The target is ferrous iron transport protein A from an Actinomycetes bacterium.

Target sequence: MTISIGSRVKVRRDPDFGPGPWPAEPTATVIGPPQVVEGRNGALTTYWVEFDEPQTDADGDGPYATSQVLEKYLELEGA

Starting nanobody, numbered sequentially along the chain: EVQLVESGGGLVQAGGSLGLSCSASGLTFSIYNFGWYRQAPGKQREFVARIFGDVAIVYADTVKGRFTISRDNAKNTVYLQMNSLKPEDTAVYYCSSSRGGLERYWGQGTLVTVSS

Predicted starting complex, target first:
Amino acid sequence: MTISIGSRVKVRRDPDFGPGPWPAEPTATVIGPPQVVEGRNGALTTYWVEFDEPQTDADGDGPYATSQVLEKYLELEGA
Amino acid sequence: EVQLVESGGGLVQAGGSLGLSCSASGLTFSIYNFGWYRQAPGKQREFVARIFGDVAIVYADTVKGRFTISRDNAKNTVYLQMNSLKPEDTAVYYCSSSRGGLERYWGQGTLVTVSS
């Protein structure tokens, strides 16, 4: 499924990384087209998002206004 | 013993490109997050880019579109490709690794000088 620019998403945390990288599971807006990167088990689709509020990562660095996020951690809001 | 060793620094003219590498040893590379930071003389260390496993990537606003962070799990190496370099990019660049805020490691740094 292709996510359109302007889509509202929640950015889910990765349970294998404990709370991170985004412990708050923040809401965001998709701001760019999909980009494919190579992952451990094949090609992975990513999207650039802009957070509603700048985020601090689980390592305490930040805040960050935007991030490139793997598609599987993006939950469409209002679906 | 965890070691992070940066390489690829040097002198480059403005508008040029330079690729940095960070070789990691003494850790399970695939489960650590990695980042690049830089420090110019007399200034505070500045975040450049971070890569969070297969989950996410972030960049400082000042380098977006010009710099690209990547990793090669087979080589235990993190890369920073720097394009369209400016004199303001002159700094010692440090590789950092971490795992969920519990462990943080730093390399010794590699100097990048961008001349006008």

All structures and effects described here were computed, with each design judged at its predicted binding interface, and none were measured.

The first design made the change A56T in the nanobody's CDR2, and its predicted effect was negative. A56 had rested against the target's W22, but with threonine there the complex could not be modelled confidently. A branched side chain may have needed more room than the site offered. The starting sequence stayed in place.

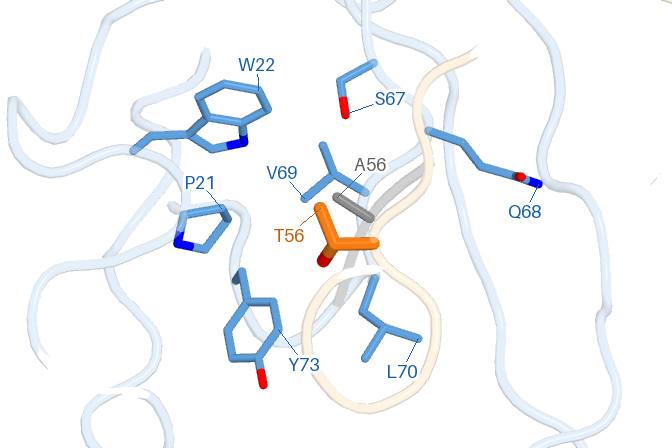
A56T near the target's P21, W22 and V69, with the old side chain in gray, the new one in orange and target residues in blue. The close-ups each come from a single predicted structure, whose polar contacts are dashed; the text goes by what most predictions agree on, which may be fewer bonds.

Next came V55F in CDR2 with G100A in CDR3. The pair was predicted to improve binding and became the best design so far. V55 had packed against the target's P21 and Y73. Phenylalanine kept those contacts and the backbone hydrogen bond to L70, while also reaching the target's R12, R13 and W22. Position 100 only grazed the target's A58 and D59 either way, and the nanobody's G101 lost a backbone hydrogen bond to D59. The ring's wider reach was a plausible source of the gain, though neither change was tried alone.

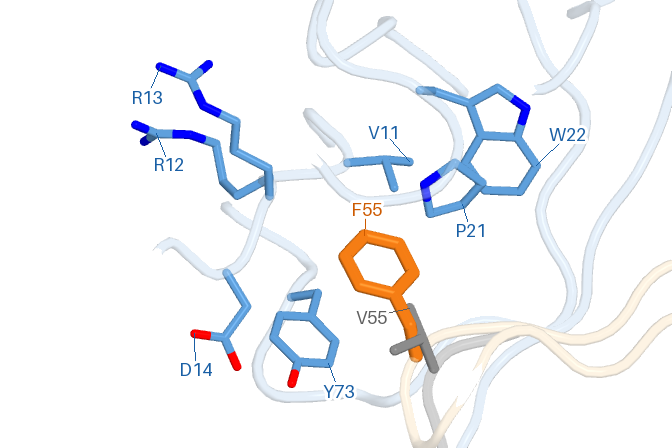
V55F among the target's R12, R13, P21, W22 and Y73.

On that new background, F52L and I57T, both in CDR2, were predicted to impair binding severely. F52 had lain against the target's P21 and D57. I57 had packed on the target's Q68 while its backbone hydrogen-bonded to S67 and Q68, along a strand. The variant had no reliable pose, and the damage could not be assigned to either change.

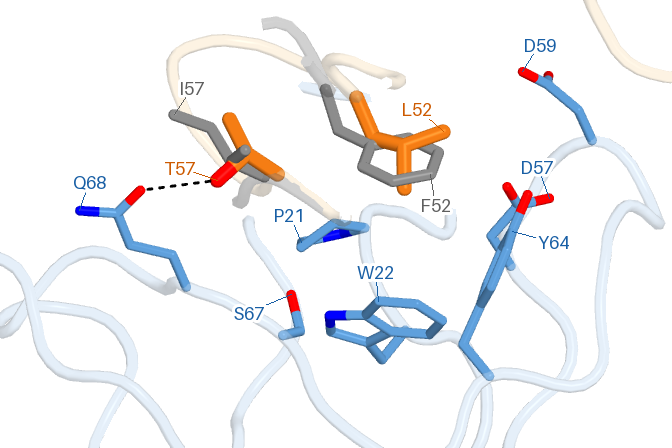
F52L and I57T with the target's P21, W22, D57, S67 and Q68.

S98I, in CDR3, had a strongly negative predicted effect. The serine had formed a hydrogen bond with the target's D59. Isoleucine cannot make that side-chain bond and would put a greasy group beside a charged one, which may be why no dependable complex emerged.

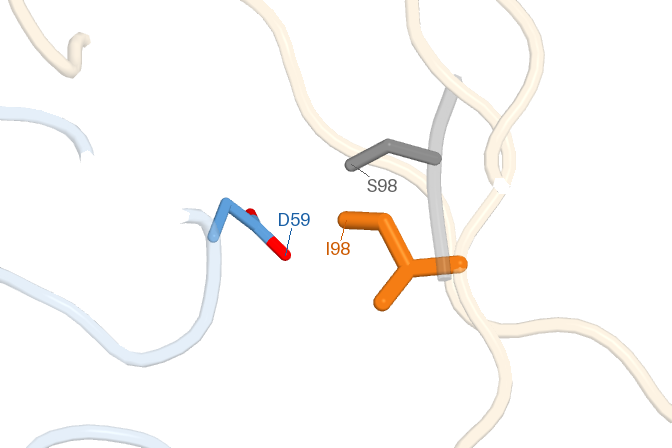
S98I beside the target's D59.

Another design combined F52I with I57T, and the predicted effect was again strongly negative, with no trustworthy pose. Like leucine, isoleucine is hydrophobic but lacks the flat face that F52 had presented to the target's P21. Since I57T was present both times, the ring's importance remained a guess.

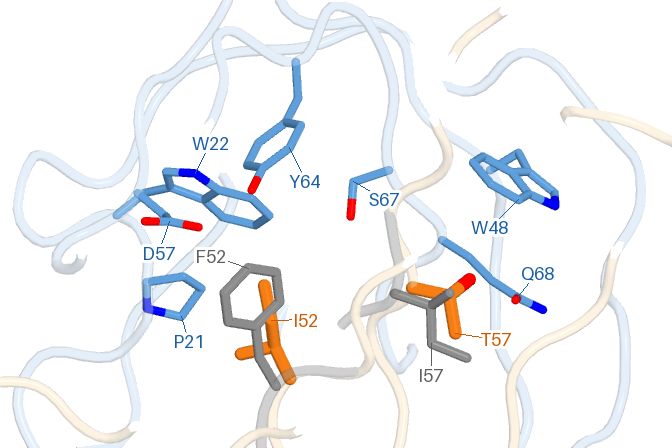
F52I and I57T laid onto the earlier design's pose, near the target's P21, W22, S67 and Q68.

S30D in CDR1, together with F55L, was predicted to impair binding. Position 30 stayed peripheral, with the aspartate only brushing the target's F17 and R40. L55 held on to the target's P21, R13 and Y73 and the backbone bond to L70, but no longer reached R12 or W22. The smaller side chain seemed the likelier cause, although the pairing left that open.

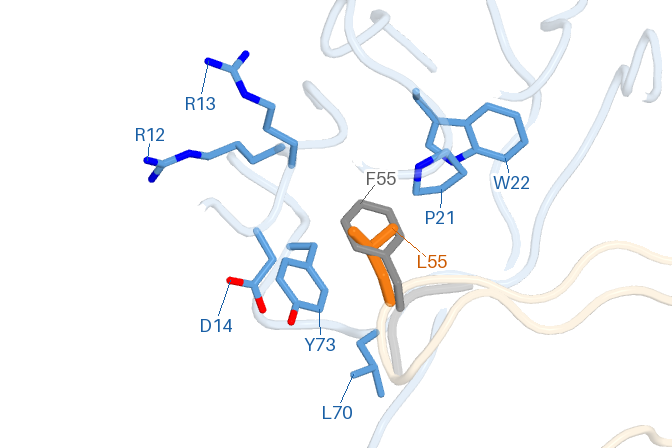
F55L with the target's R12, R13, P21, W22, L70 and Y73.

For R50K, in CDR2, the predicted effect was positive, and this became the best design so far. Arginine had formed salt bridges with an acidic loop of the target, at D57, D59 and D61. Lysine kept them all and gave up only some packing on D59. The contacts did not explain the gain, but lysine's compact charged tip may have fitted among the aspartates more easily.

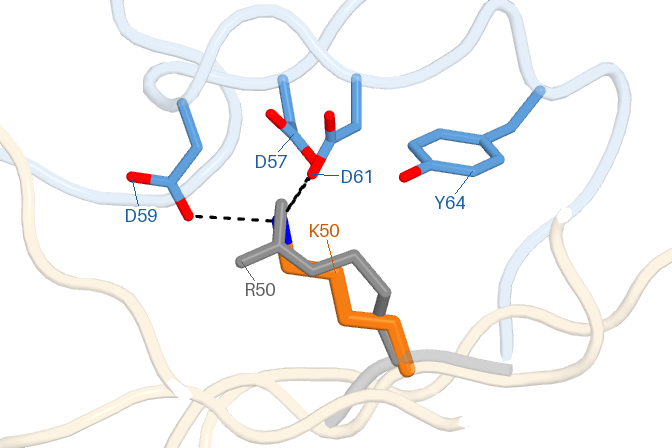
R50K facing the target's D57, D59 and D61.

With K50 in place, the CDR2 change V58I was predicted to impair binding. Valine had sat against the target's W22, Y64 and S67. Isoleucine kept the aromatic neighbours but lost S67, suggesting that even one extra carbon disturbed a snug fit.

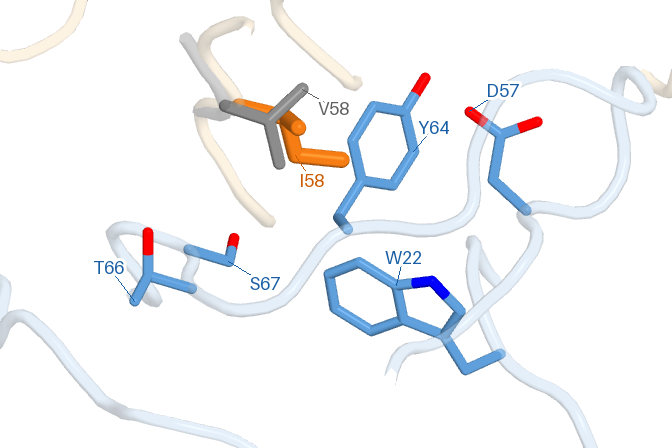
V58I between the target's W22, Y64 and S67.

V58L also had a negative predicted effect. Leucine touched the same target residues as valine, but contacts shifted elsewhere. The nanobody's F52 and I57 picked up the target's D59 and V37, respectively, while its A56 left V69 and its R104 lost a salt bridge to D61. Both larger side chains may have nudged the nanobody out of position, so V58 stayed.

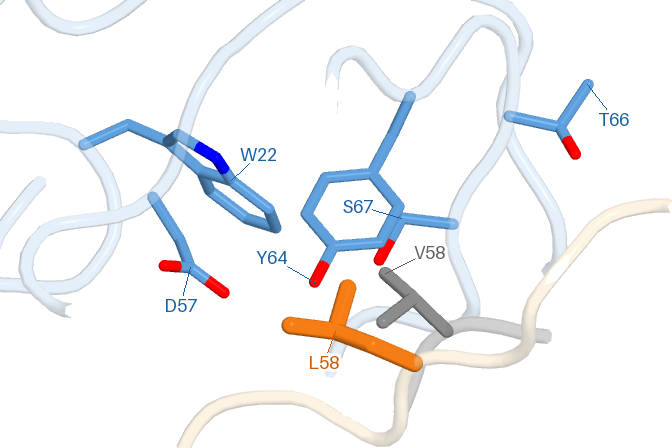
V58L with the target's W22, Y64 and S67.

Tried alone, I57T was predicted to impair binding. Threonine preserved the backbone bonds to the target's S67 and Q68 but lost the packing on Q68. Nearby, the nanobody's F55 traded the target's V11, R12 and R13 for V37, and its D54 gained a salt bridge to K72 while approaching the like-charged D14. Backbone pairing apparently needed the support of a hydrophobic side chain. The loss was milder than in the earlier pairs, hinting that their changes at position 52 had added to the harm.

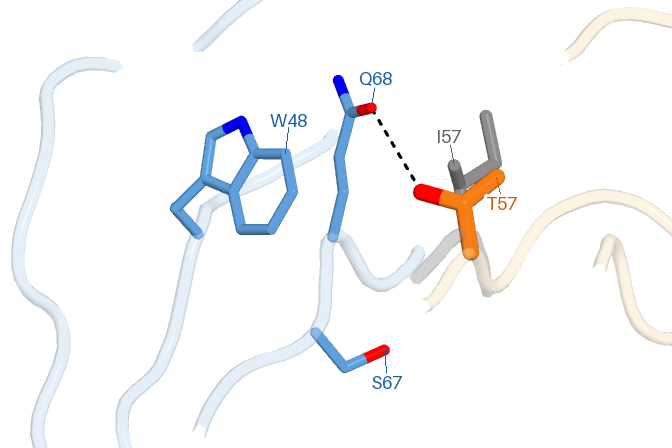
I57T beside the target's W48, S67 and Q68.

The single change F52Q had a strongly negative predicted effect. Replacing the ring that had packed on the target's P21 and D57 with a flexible, polar side chain left no credible pose. Aromatic rings stack well on proline, and losing that fit could account for the results with glutamine, leucine and isoleucine alike.

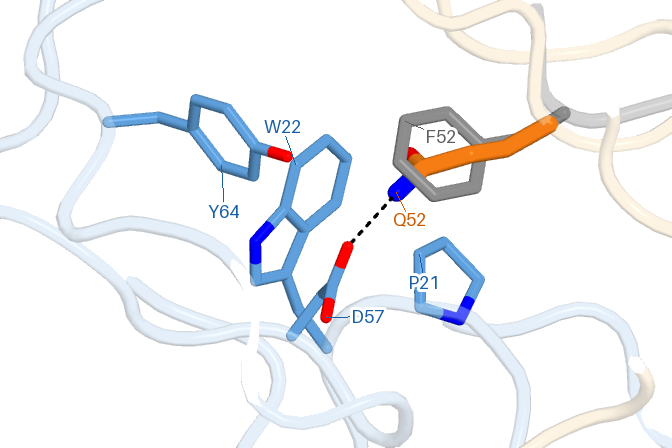
F52Q near the target's P21, W22, D57 and Y64.

D54E and Y59H, both in CDR2, left predicted binding about the same and were not kept. D54 had formed a salt bridge with the target's R40 and packed on L44. Glutamate instead hydrogen-bonded to the R40 backbone and lay against G39, R40 and L44. Histidine at 59 packed on the target's W48, as tyrosine had. Either both changes were tolerated or their effects cancelled.

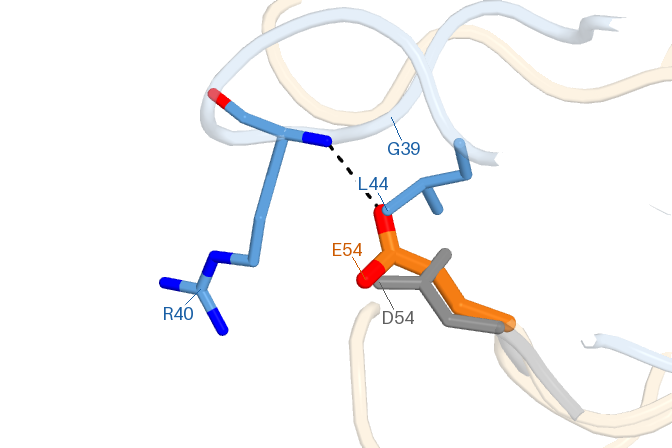
D54E alongside the target's G39, R40 and L44.

Combining F55Q with A56W was predicted to impair binding severely. In the best design so far, F55 covered the target's V11, R12, R13, P21, W22 and Y73, and A56 was tucked against W22 and V69. The variant could not be placed with confidence. Losing the hydrophobic ring, forcing tryptophan into an alanine's space, or both could have been responsible.

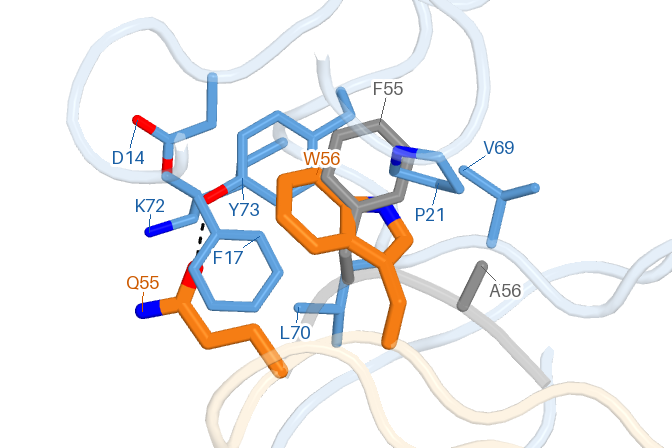
F55Q and A56W near the target's P21, V69, L70 and Y73.

In CDR1, S30Y with N33T had an essentially neutral predicted effect and was set aside. Tyrosine packed on the target's R40, which serine had hardly reached. Threonine lost the hydrogen bond that N33 had made to the target's D59 and only skimmed that residue and F17. The gain and loss may have offset each other.

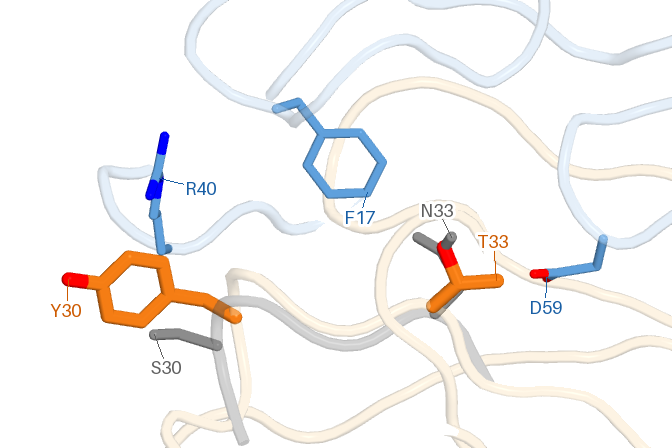
S30Y and N33T with the target's F17, R40 and D59.

Y59L was predicted to improve binding and took over as the best design so far. Leucine packed against the target's W48 just as tyrosine had, so this site did not seem to need a ring. Elsewhere, the nanobody's S98 gained packing on the target's D59, its framework residue Y37 lost a hydrogen bond to D61, and its F55 drew away from R12 and W22. A better overall seating was possible, but the contacts offered no clear explanation.

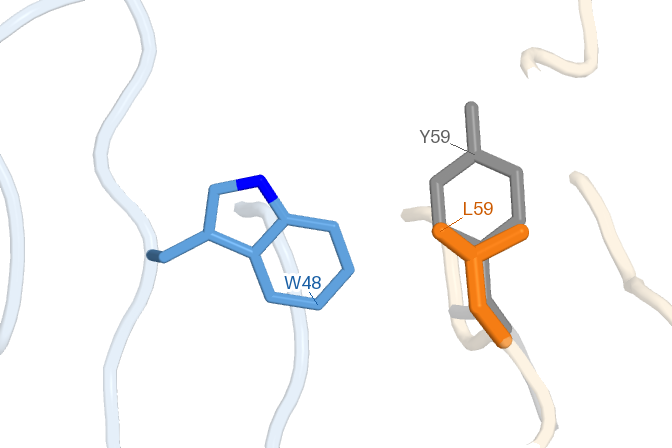
Y59L against the target's W48.

Adding F52L and A56T to that design gave a strongly negative predicted effect. F52 had been packing on the target's P21, W22 and D57, while A56 lay in light contact with P21, W22 and the strand from S67 to V69. No convincing pose remained. Their shares could not be separated, but the result matched earlier designs that removed the ring at 52 or enlarged 56.

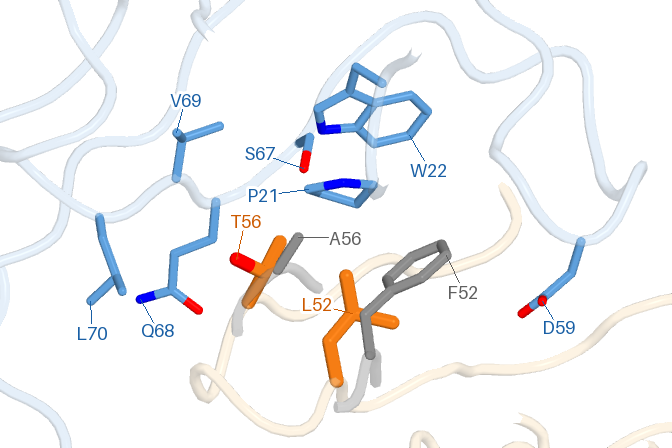
F52L and A56T with the target's P21, W22, S67, Q68 and V69.

F55Y was predicted to impair binding. In the model of the best design so far, F55 now packed only on the target's L70. Tyrosine instead packed on P21 and Y73 and made a backbone bond to L70, so a longer list of contacts did not mean a better design. Its hydroxyl may have been awkward to accommodate, though the contacts did not show why.

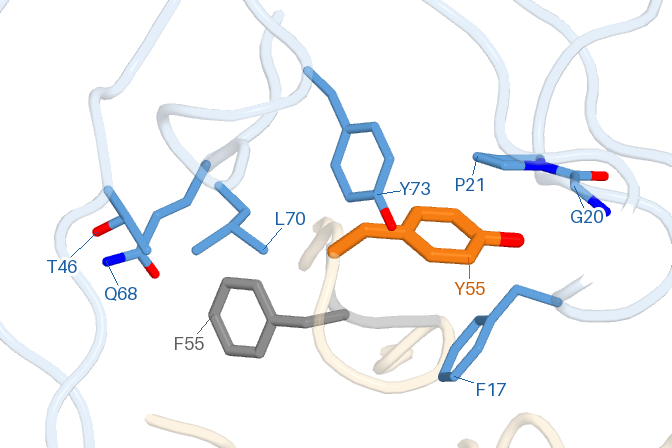
F55Y among the target's P21, L70 and Y73.

D54A made no appreciable difference to predicted binding and was not carried forward. The aspartate had been resting on the target's Y73, and alanine touched F17 instead. Position 54 had switched partners from model to model, and its charge appeared dispensable.

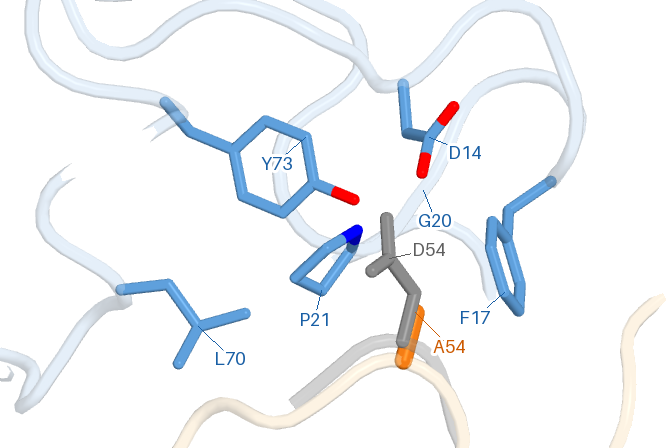
D54A near the target's F17 and Y73.

The reversal K50R was predicted to impair binding severely. Arginine made the same salt bridges as lysine, to the target's D57, D59 and D61, and the only contact lost was the packing of the nanobody's S98 on D59. That seemed too little to explain so large a drop, but the comparison had now favored lysine in both directions.

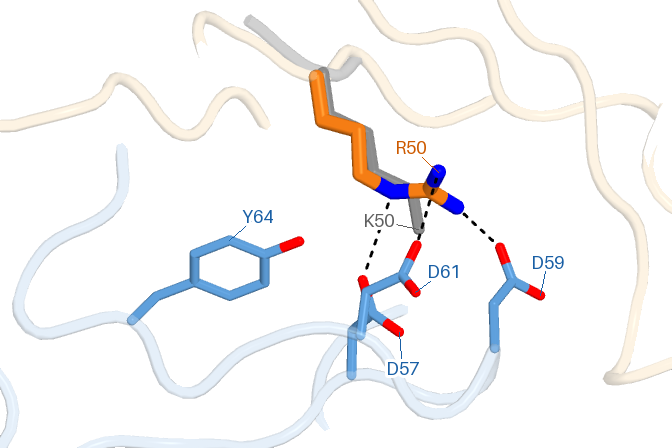
K50R facing the target's D57, D59 and D61.

The best design overall carried R50K, V55F, Y59L and G100A. Its interface was modelled with confidence, and it was predicted to bind far better than the starting nanobody.

Final sequence: EVQLVESGGGLVQAGGSLGLSCSASGLTFSIYNFGWYRQAPGKQREFVAKIFGDFAIVLADTVKGRFTISRDNAKNTVYLQMNSLKPEDTAVYYCSSSRAGLERYWGQGTLVTVSS

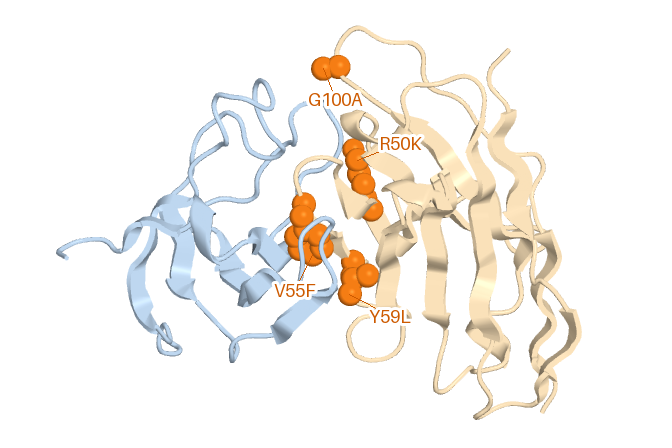
The final complex, with the target in pale blue, the nanobody in pale orange and the side chains that differ from the start as orange spheres.

The predictions favored a binder that met the target's acidic loop with positive charge and hydrogen bonds. Lysine at nanobody position 50, preferred over arginine, paired with the target's D57, D59 and D61, and R104 added a salt bridge to D61. The nanobody's N33, S98 and A100 backbone hydrogen-bonded to D59, and a bulky hydrophobic residue at 98 was strongly disfavored.

Beside that loop, the models favored closely fitted hydrophobic side chains from CDR2. That meant phenylalanine at 52 against the target's P21 and W22, valine at 58 against W22 and Y64, and leucine at 59 on W48. Isoleucine at 57 packed on the target's Q68 while its backbone paired with that strand. Phenylalanine did best at 55, though its partners varied between models. Position 54 was forgiving, and 30 appeared peripheral. The changes to avoid, by these predictions, were removing the ring at 52, enlarging 56 or 58, and adding polar groups at 55 or 57.